The surface covered by this nanobody ran along a strand of the target and across the loops on either side of it, taking in the end of a neighbouring helix. It offered aromatic rings to lean on, arginines, and exposed backbone for hydrogen bonding. The target was the cell division protein SepF from Frankiaceae. All structures and outcomes here were computed, and none was confirmed by experiment.

Target sequence: MSDDASPDEEALVFEVADYGDAHHAITAYRENGVVIVDYRAADEATQRRVADICTGASLARGFSPFRLATGVYFLTTGRFPTRTERQKFRD

Starting nanobody: QVKLEESGGGLVQAGRSLRLSCAASEHTDSIANMGWFRQAPGKERESVAVINGFFGRTSYADSVKGRFTISRDNAKKTLYLQMNSLKPEDTAVYYCAAQRSIYDTELSWGQGTQVTVSS

Structure prediction before any mutation:
Amino acid sequence: MSDDASPDEEALVFEVADYGDAHHAITAYRENGVVIVDYRAADEATQRRVADICTGASLARGFSPFRLATGVYFLTTGRFPTRTERQKFRD
Amino acid sequence: QVKLEESGGGLVQAGRSLRLSCAASEHTDSIANMGWFRQAPGKERESVAVINGFFGRTSYADSVKGRFTISRDNAKKTLYLQMNSLKPEDTAVYYCAAQRSIYDTELSWGQGTQVTVSS
Repeated sequence: MSDDASPDEEALVFEVADYGDAHHAITAYRENGVVIVDYRAADEATQRRVADICTGASLARGFSPFRLATGVYFLTTGRFPTRTERQKFRD
Repeated sequence: QVKLEESGGGLVQAGRSLRLSCAASEHTDSIANMGWFRQAPGKERESVAVINGFFGRTSYADSVKGRFTISRDNAKKTLYLQMNSLKPEDTAVYYCAAQRSIYDTELSWGQGTQVTVSS
């Protein structure tokens, strides 16, 4: 299946506070393309688990995620995050 | 941070080819993502091609698919961009970029190399 996501469309942001909610972001990544997972609201242990599942999902697709900030991953289908996407989470 | 230095830019006639190189301070299979960006006069910098360091999977902007090929030589710590069938709209400063690890929030950038395509 060819990747044909729009070059100007911003990735949807999924806020994940509990590990059990991470699958919504992973489902969107699998079905629709690039997503941002914001897990900054989760406690430290949950953040590690969410980061690991996000990393695993990206690696299974042959990519590495981009870290936009501590607790925020960009799950890619090949492209770098845009300047706007990066700036959304800047300190 | 990965240190990056681009080379190979220049003036070239439309329809011709050019190969850019990017020397990195680390082996490319130890770098999570590498790629090329370009910035044309008056435009925002845009991603052109990406290669994953672990798996070597590549991705391209639609405007360059079929004409540009990203590749690497891990032993030489070098990333390449082969640019074929160049068009005037490919005129830009080309930047090498790297995300060293999945934990880094900032990309490392080279200083850029100018590519000018004349008709």

Numbering is sequential along each chain, with no antibody scheme applied. In the starting model, the nanobody's CDR2 loop lay over SepF Leu59 to Ser64 and Gly78 to Phe80. CDR3 ran beside the strand carrying SepF Phe66 to Ala69, with CDR1 between the two loops. Every replacement was in the nanobody, and each mutant was built on the running best, initially the starting design.

In terms of predicted binding, Asn33→Tyr + Tyr103→Arg was a step backward from the running best. Asn33, in CDR1, had hydrogen-bonded to the backbone of SepF Ser64 and rested against SepF Phe66, while Tyr103, in CDR3, had bonded through its own backbone to SepF Arg67. The mutant could not be placed reliably on the target. A bulky ring at 33 or a positive charge near the target's arginine might have been responsible.

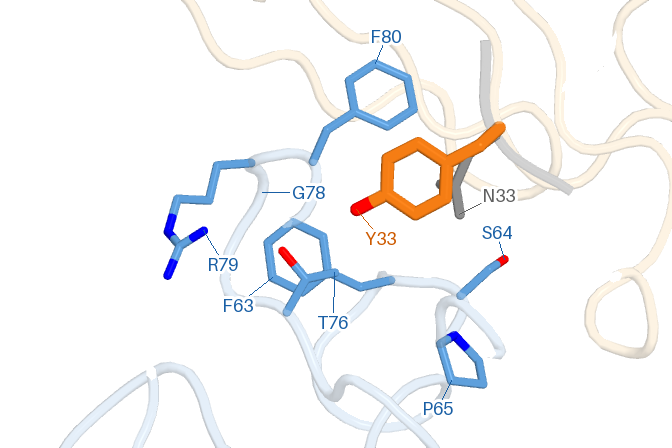
Asn33→Tyr near SepF Ser64, Pro65 and Phe80, with the old side chain in gray, the new one in orange and target residues in blue. The close-ups each come from a single predicted structure, whose polar contacts are dashed; some don't hold up in repeat predictions, and the text doesn't count them.

The Arg57→Ile + Asp104→Glu variant was predicted to bind worse and was dropped. Isoleucine at this CDR2 position kept arginine's contact with SepF Gly62 and Phe63, but had no polar group to continue the hydrogen bond to the backbone of SepF Arg61. Position 104, in CDR3, only grazed SepF Arg67 with either acid, so the lost bond was the more visible suspect.

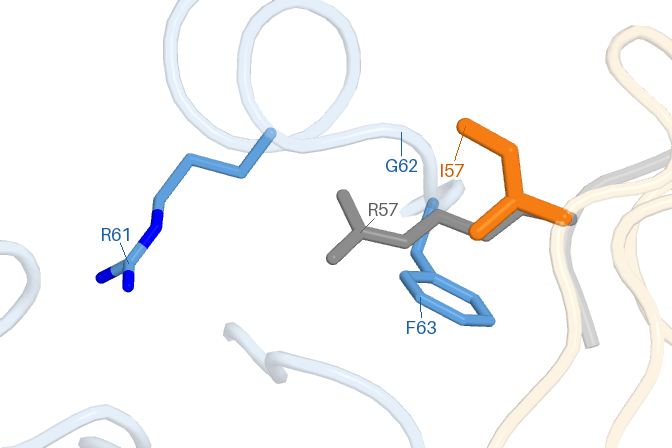
Arg57→Ile beside SepF Arg61, Gly62 and Phe63.

The Gln99→Arg + Leu107→Gln variant was expected to bind far less avidly than the running best. In CDR3, Gln99 had bonded to the backbone of SepF Pro65 and touched SepF Phe66, and Leu107 had leaned on SepF Phe80. No dependable model of the complex emerged. Adding a charge and a polar amide beside these rings may have spoiled a hydrophobic patch.

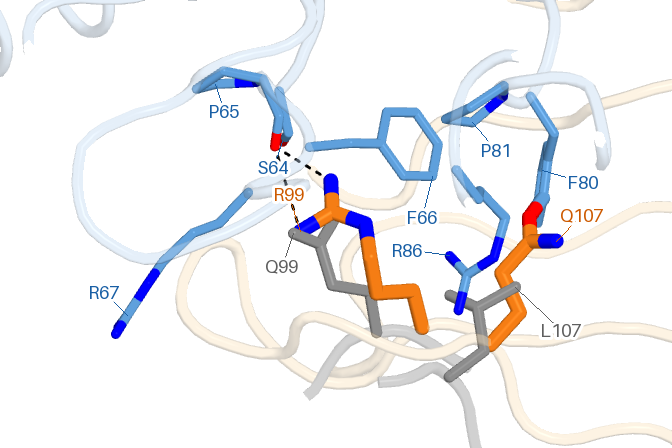
Gln99→Arg + Leu107→Gln around SepF Pro65, Phe66 and Phe80.

With Val50→Thr + Gln99→Asn, predicted binding came out much stronger, and this mutant became the running best. Val50, in CDR2, had sat against SepF Gly78, Arg79 and Phe80. Threonine, similar in shape but carrying a hydroxyl, stayed on Phe80 and hydrogen-bonded to the Gly78 backbone. The shorter Asn99 gave up the bond to SepF Pro65 but remained on SepF Phe66. The nanobody's Asn33, Phe54 and Leu107 also gained contacts, suggesting a closer overall fit, though neither replacement could be credited alone.

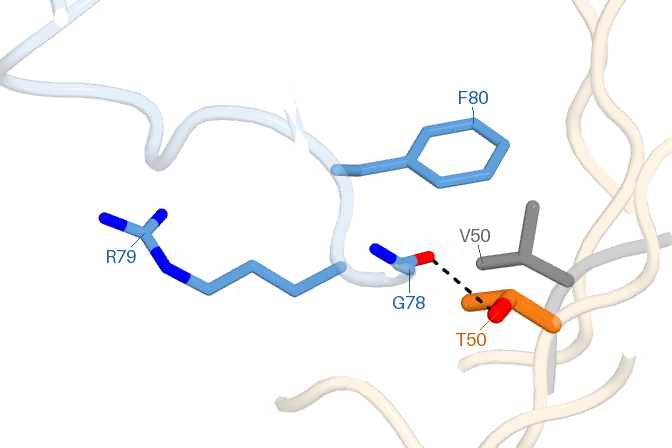
Val50→Thr beside SepF Gly78, Arg79 and Phe80.

For modelled binding, Asn99→Thr was a large step backward. Asparagine had rested on SepF Phe66, whereas threonine left the complex without a trustworthy arrangement. Threonine branches right next to the backbone and lacks the flat amide of asparagine and glutamine, either of which might have mattered beside that ring.

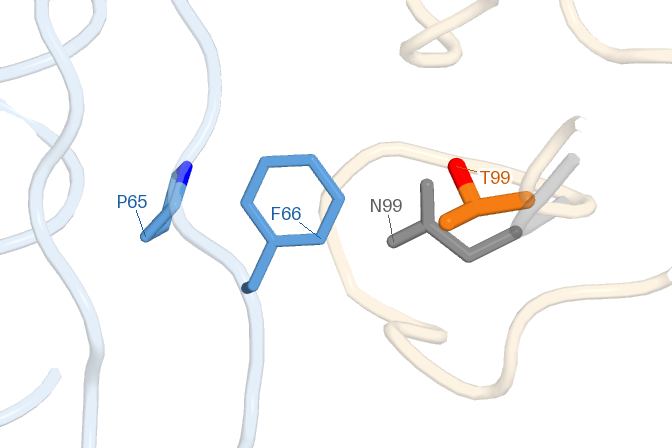
Asn99→Thr next to SepF Pro65 and Phe66.

The Thr50→Val + Phe55→Val variant was computed to bind far worse and was discarded. Valine at 50 recovered its earlier packing but could not hydrogen-bond to SepF Gly78. Further along CDR2, Phe55 had covered SepF Leu59 and Gly62, and the smaller valine reached only the glycine. The mutant thus gave up both a polar anchor and hydrophobic contact with the target's helix.

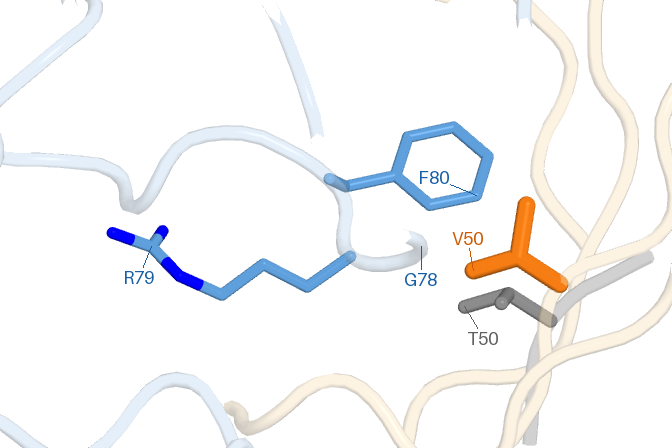
Thr50→Val against SepF Gly78, Arg79 and Phe80.

The Arg57→His + Tyr103→Met variant was predicted to hold the target less tightly than the running best. Histidine still touched SepF Phe63 but lost SepF Gly62 and the bond to the Arg61 backbone, probably for lack of reach. Met103 made a backbone hydrogen bond to SepF Arg67, which Tyr103 had only brushed in the running best. As with isoleucine, losing Arg57's bond accompanied a setback, though again alongside another replacement.

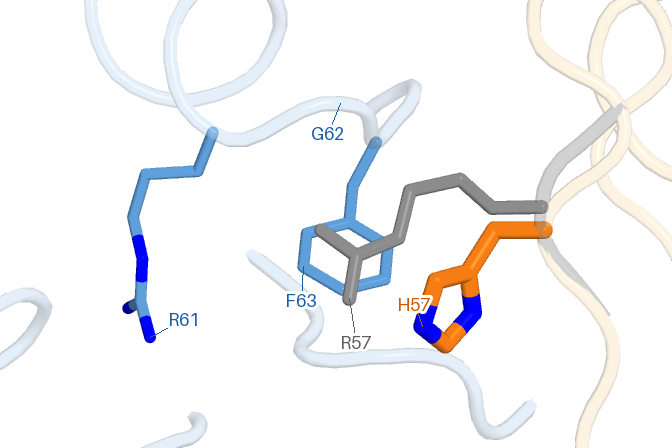
Arg57→His near SepF Arg61, Gly62 and Phe63.

With Asn99→Met + Thr105→Trp, computed binding came out far weaker than for the running best. Methionine kept the contact with SepF Phe66, but without an amide. Thr105, in CDR3, had fitted against SepF Arg67 and Ala69, while tryptophan touched only Arg67. The large ring may have been a poor fit along the strand, although the contacts did not account well for so big a decline.

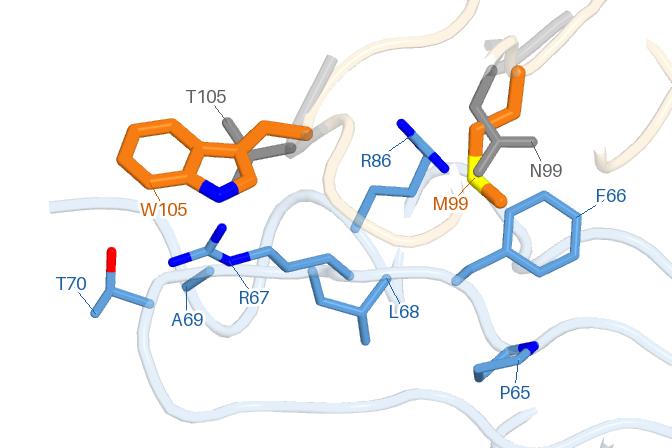
Asn99→Met + Thr105→Trp along SepF Phe66, Arg67 and Ala69.

In predicted binding, Ser59→Gly was a step down from the running best. This CDR2 serine had nestled against SepF Gly78, and with its side chain gone the contact almost vanished. The nanobody's Thr50 and Asn52 gained contacts while its Phe54 lost one. A small side chain apparently helped to fill the space opposite the target's glycine.

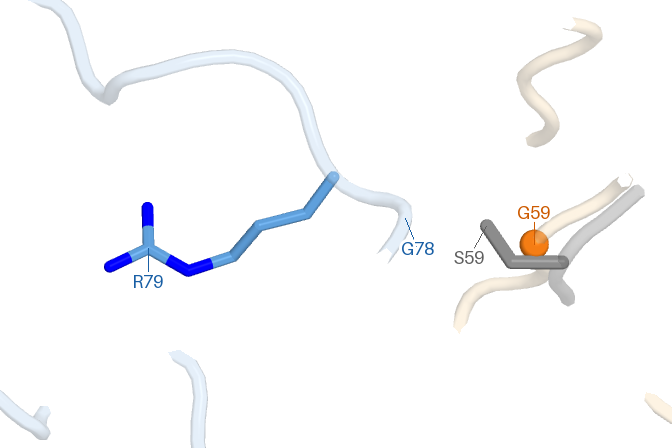
Ser59→Gly opposite SepF Gly78 and Arg79.

The Asn52→Ser + Ser59→Asn variant was expected to bind much worse and was set aside. Asn52, in CDR2, had hydrogen-bonded to SepF Ser64, but the shorter serine only lay against SepF Phe63. Asparagine at 59 preserved the contact with SepF Gly78. The missing bond was the likelier cause, though the two replacements were not separated.

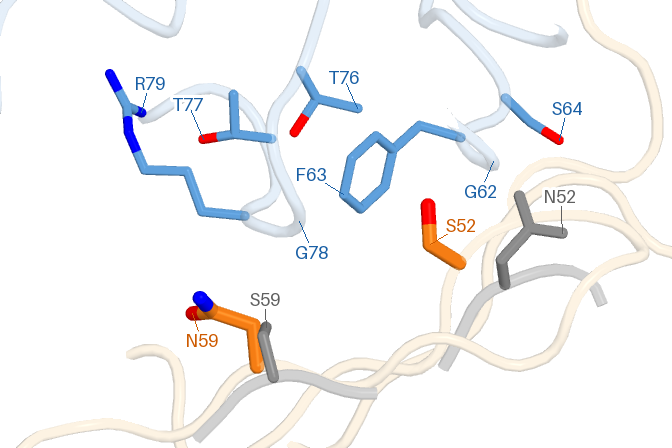
Asn52→Ser + Ser59→Asn near SepF Phe63, Ser64 and Gly78.

The Leu107→Ile variant was predicted to bind about as well as the running best, which stayed in place. Both isomers lay against SepF Phe66, Phe80 and Arg86. Elsewhere, the nanobody's Asn52 and Ala97 picked up contacts and its Thr105 lost one. This patch seemed to accept either branched hydrophobic shape.

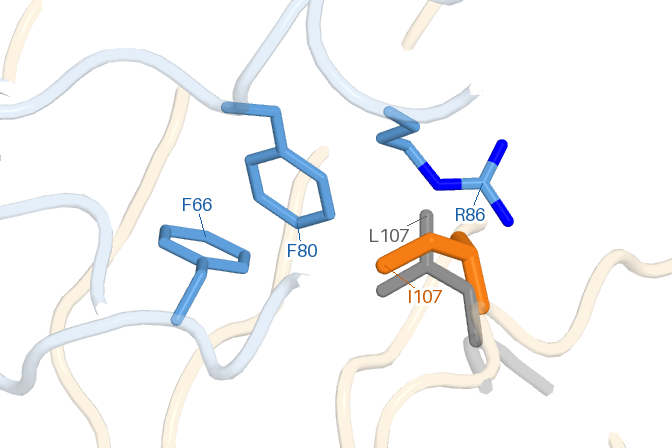
Leu107→Ile among SepF Phe66, Phe80 and Arg86.

With Tyr103→Phe + Leu107→Met, modelled binding came out far weaker than for the running best. Tyr103 had only skimmed SepF Arg67 and Tyr73, while Leu107 had sat on the patch formed by SepF Phe66, Phe80 and Arg86. Although both replacements were chemically mild, the mutant's position on the target was too uncertain to interpret, leaving the decline unexplained.

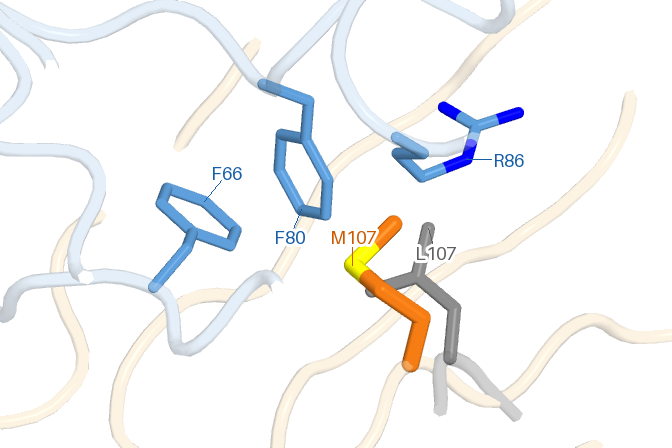
Leu107→Met beside SepF Phe66, Phe80 and Arg86.

In terms of predicted binding, Thr50→Tyr was an improvement, and it became the running best. Tyrosine gave up threonine's hydrogen bond to SepF Gly78 but spanned SepF Phe63, Gly78 and Phe80. Nearby, the nanobody's Asn33 moved its backbone-directed bond from SepF Ser64 to Pro65 and left Phe80. An aromatic ring bridging the target's phenylalanines was apparently worth more than the small polar contact it replaced.

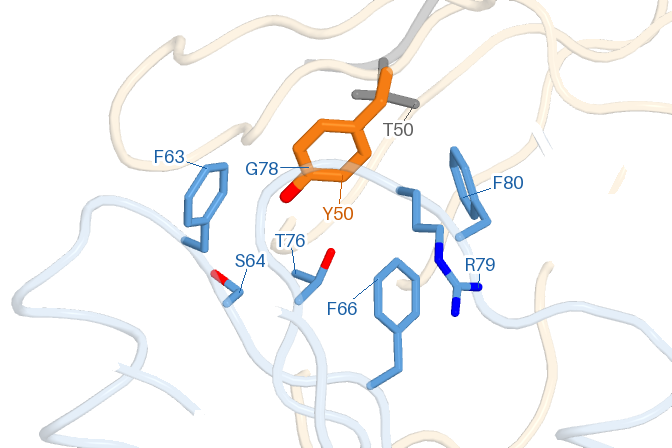
Thr50→Tyr among SepF Phe63, Gly78 and Phe80.

The Ile102→Pro variant was predicted to bind far worse and was dropped. Ile102, in CDR3, had touched SepF Thr55 and Pro65 and hydrogen-bonded through its backbone to SepF Tyr73. Only the Pro65 contact survived. Proline has no backbone amide hydrogen and restricts the shape of a loop, either of which could have cost the bond.

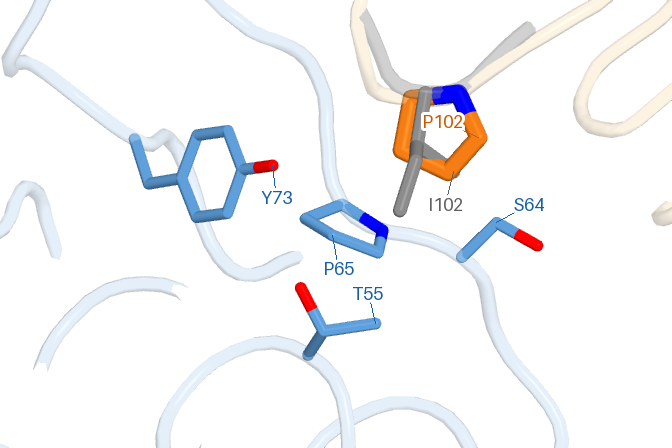
Ile102→Pro near SepF Thr55, Pro65 and Tyr73.

The Asn33→Gln + Met34→Leu variant was expected to bind more avidly and took over as the running best. Asn33 had bonded to the backbone of SepF Pro65 and touched SepF Phe66. The longer glutamine traded that ring contact for packing on SepF Ser64 and bonded to the backbones of both Ser64 and Pro65. Its CDR1 neighbour at 34 hardly met SepF Phe80 before or after. The nanobody's Glu106 also gained a salt bridge to SepF Arg90, and its Phe54 and Leu107 added packing. Glutamine's reach was a plausible explanation, but leucine could have helped indirectly.

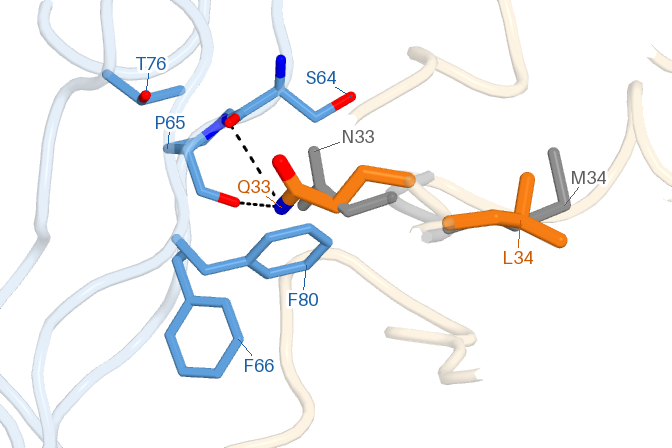
Asn33→Gln + Met34→Leu near SepF Ser64, Pro65 and Phe80.

With Asp104→Asn, predicted binding came out weaker than for the running best. Both residues made only glancing contact with SepF Arg67, and the visible change was remote, as the nanobody's Phe54 left SepF Leu59. Aspartate's charge may have attracted the arginine or steadied CDR3, but the contacts did not settle this.

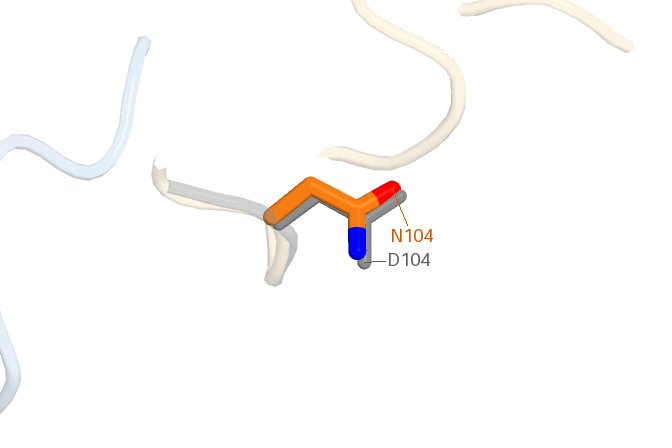
Asp104→Asn, with no target residue close enough to be drawn.

For computed binding, Asp104→Asn + Thr105→Ala was a large step backward from the running best. Position 104 again stayed at the margin, while alanine lost threonine's contacts with SepF Arg67 and Ala69 and touched SepF Leu68 instead. Since Asp104→Asn alone had cost less, the extra loss pointed to Thr105, whose size seemed to suit this strand.

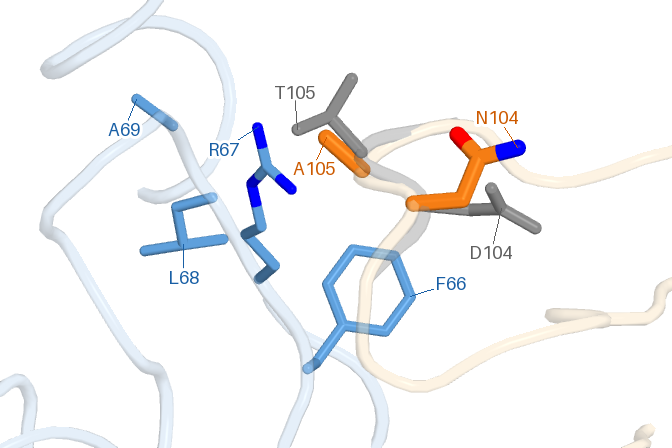
Asp104→Asn + Thr105→Ala beside SepF Arg67, Leu68 and Ala69.

The Gln33→Asn + Tyr50→Val variant was predicted to bind far worse and was not kept. It restored the starting residues at both positions. Asn33 bonded to the SepF Ser64 backbone and touched SepF Phe66 and Phe80, but lost the bond to Pro65. Val50 stayed on the target's Gly78 to Phe80 loop without reaching SepF Phe63. The nanobody's Ser59 also lost a hydrogen bond to SepF Gly78, and its Glu106 lost the salt bridge, so shortening these side chains seemed to loosen the wider interface.

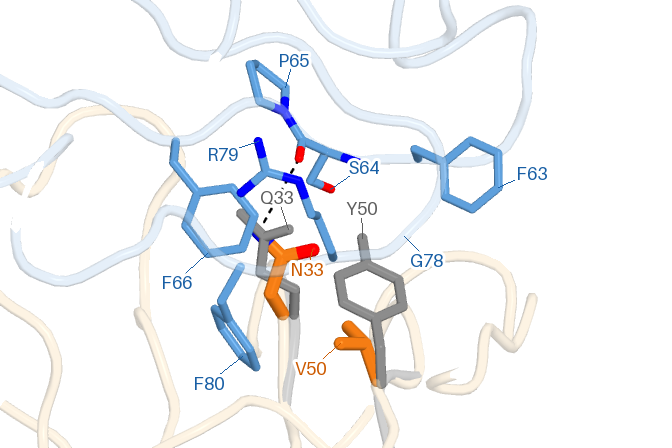
Gln33→Asn + Tyr50→Val around SepF Phe63, Ser64, Pro65 and Phe80.

The overall best therefore carried Asn33→Gln + Met34→Leu + Val50→Tyr + Gln99→Asn. It was predicted to bind far better than the starting design, with a confidently modelled interface.

Final nanobody: QVKLEESGGGLVQAGRSLRLSCAASEHTDSIAQLGWFRQAPGKERESVAYINGFFGRTSYADSVKGRFTISRDNAKKTLYLQMNSLKPEDTAVYYCAANRSIYDTELSWGQGTQVTVSS

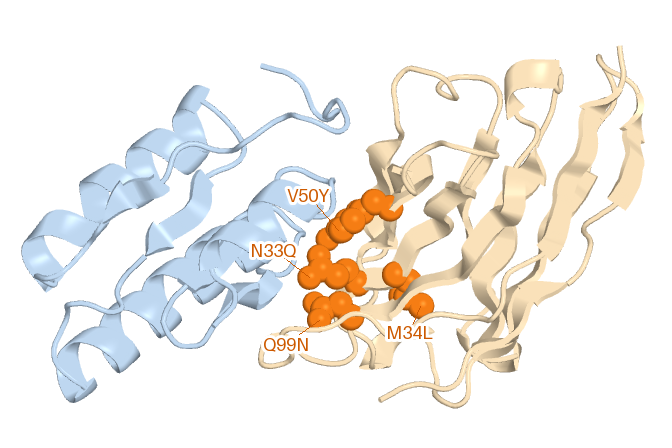
The final complex, with SepF in pale blue, the nanobody in pale orange and side chains that differ from the start as orange spheres.

The predictions favored a binder that covered SepF's exposed hydrophobic residues while hydrogen-bonding to the loops beside them. For packing, that meant an aromatic ring at nanobody position 50 between SepF Phe63 and Phe80, leucine or isoleucine at 107 on SepF Phe66 and Phe80, and a compact amide at 99 against Phe66. Isoleucine at 102 and threonine at 105 suited the target's Pro65 to Ala69 stretch, and serine at 59 suited its Gly78. With less certainty, since they changed only alongside other positions, the predictions also favored the nanobody's Gln33 and Asn52 for bonding around SepF Ser64, its long Arg57 for reaching the SepF Arg61 backbone, and its Phe55 for covering SepF Leu59.

On the binder, the clearest things to avoid were threonine at 99, proline at 102, glycine at 59, and asparagine or alanine in place of Asp104 or Thr105 respectively. Mutants with a bulky ring at 33 or 105, or with arginine at 99 or 103, also fared poorly, though always with a second replacement. Above all, the models favored side chains with the length and shape to meet the target's phenylalanines and backbone closely.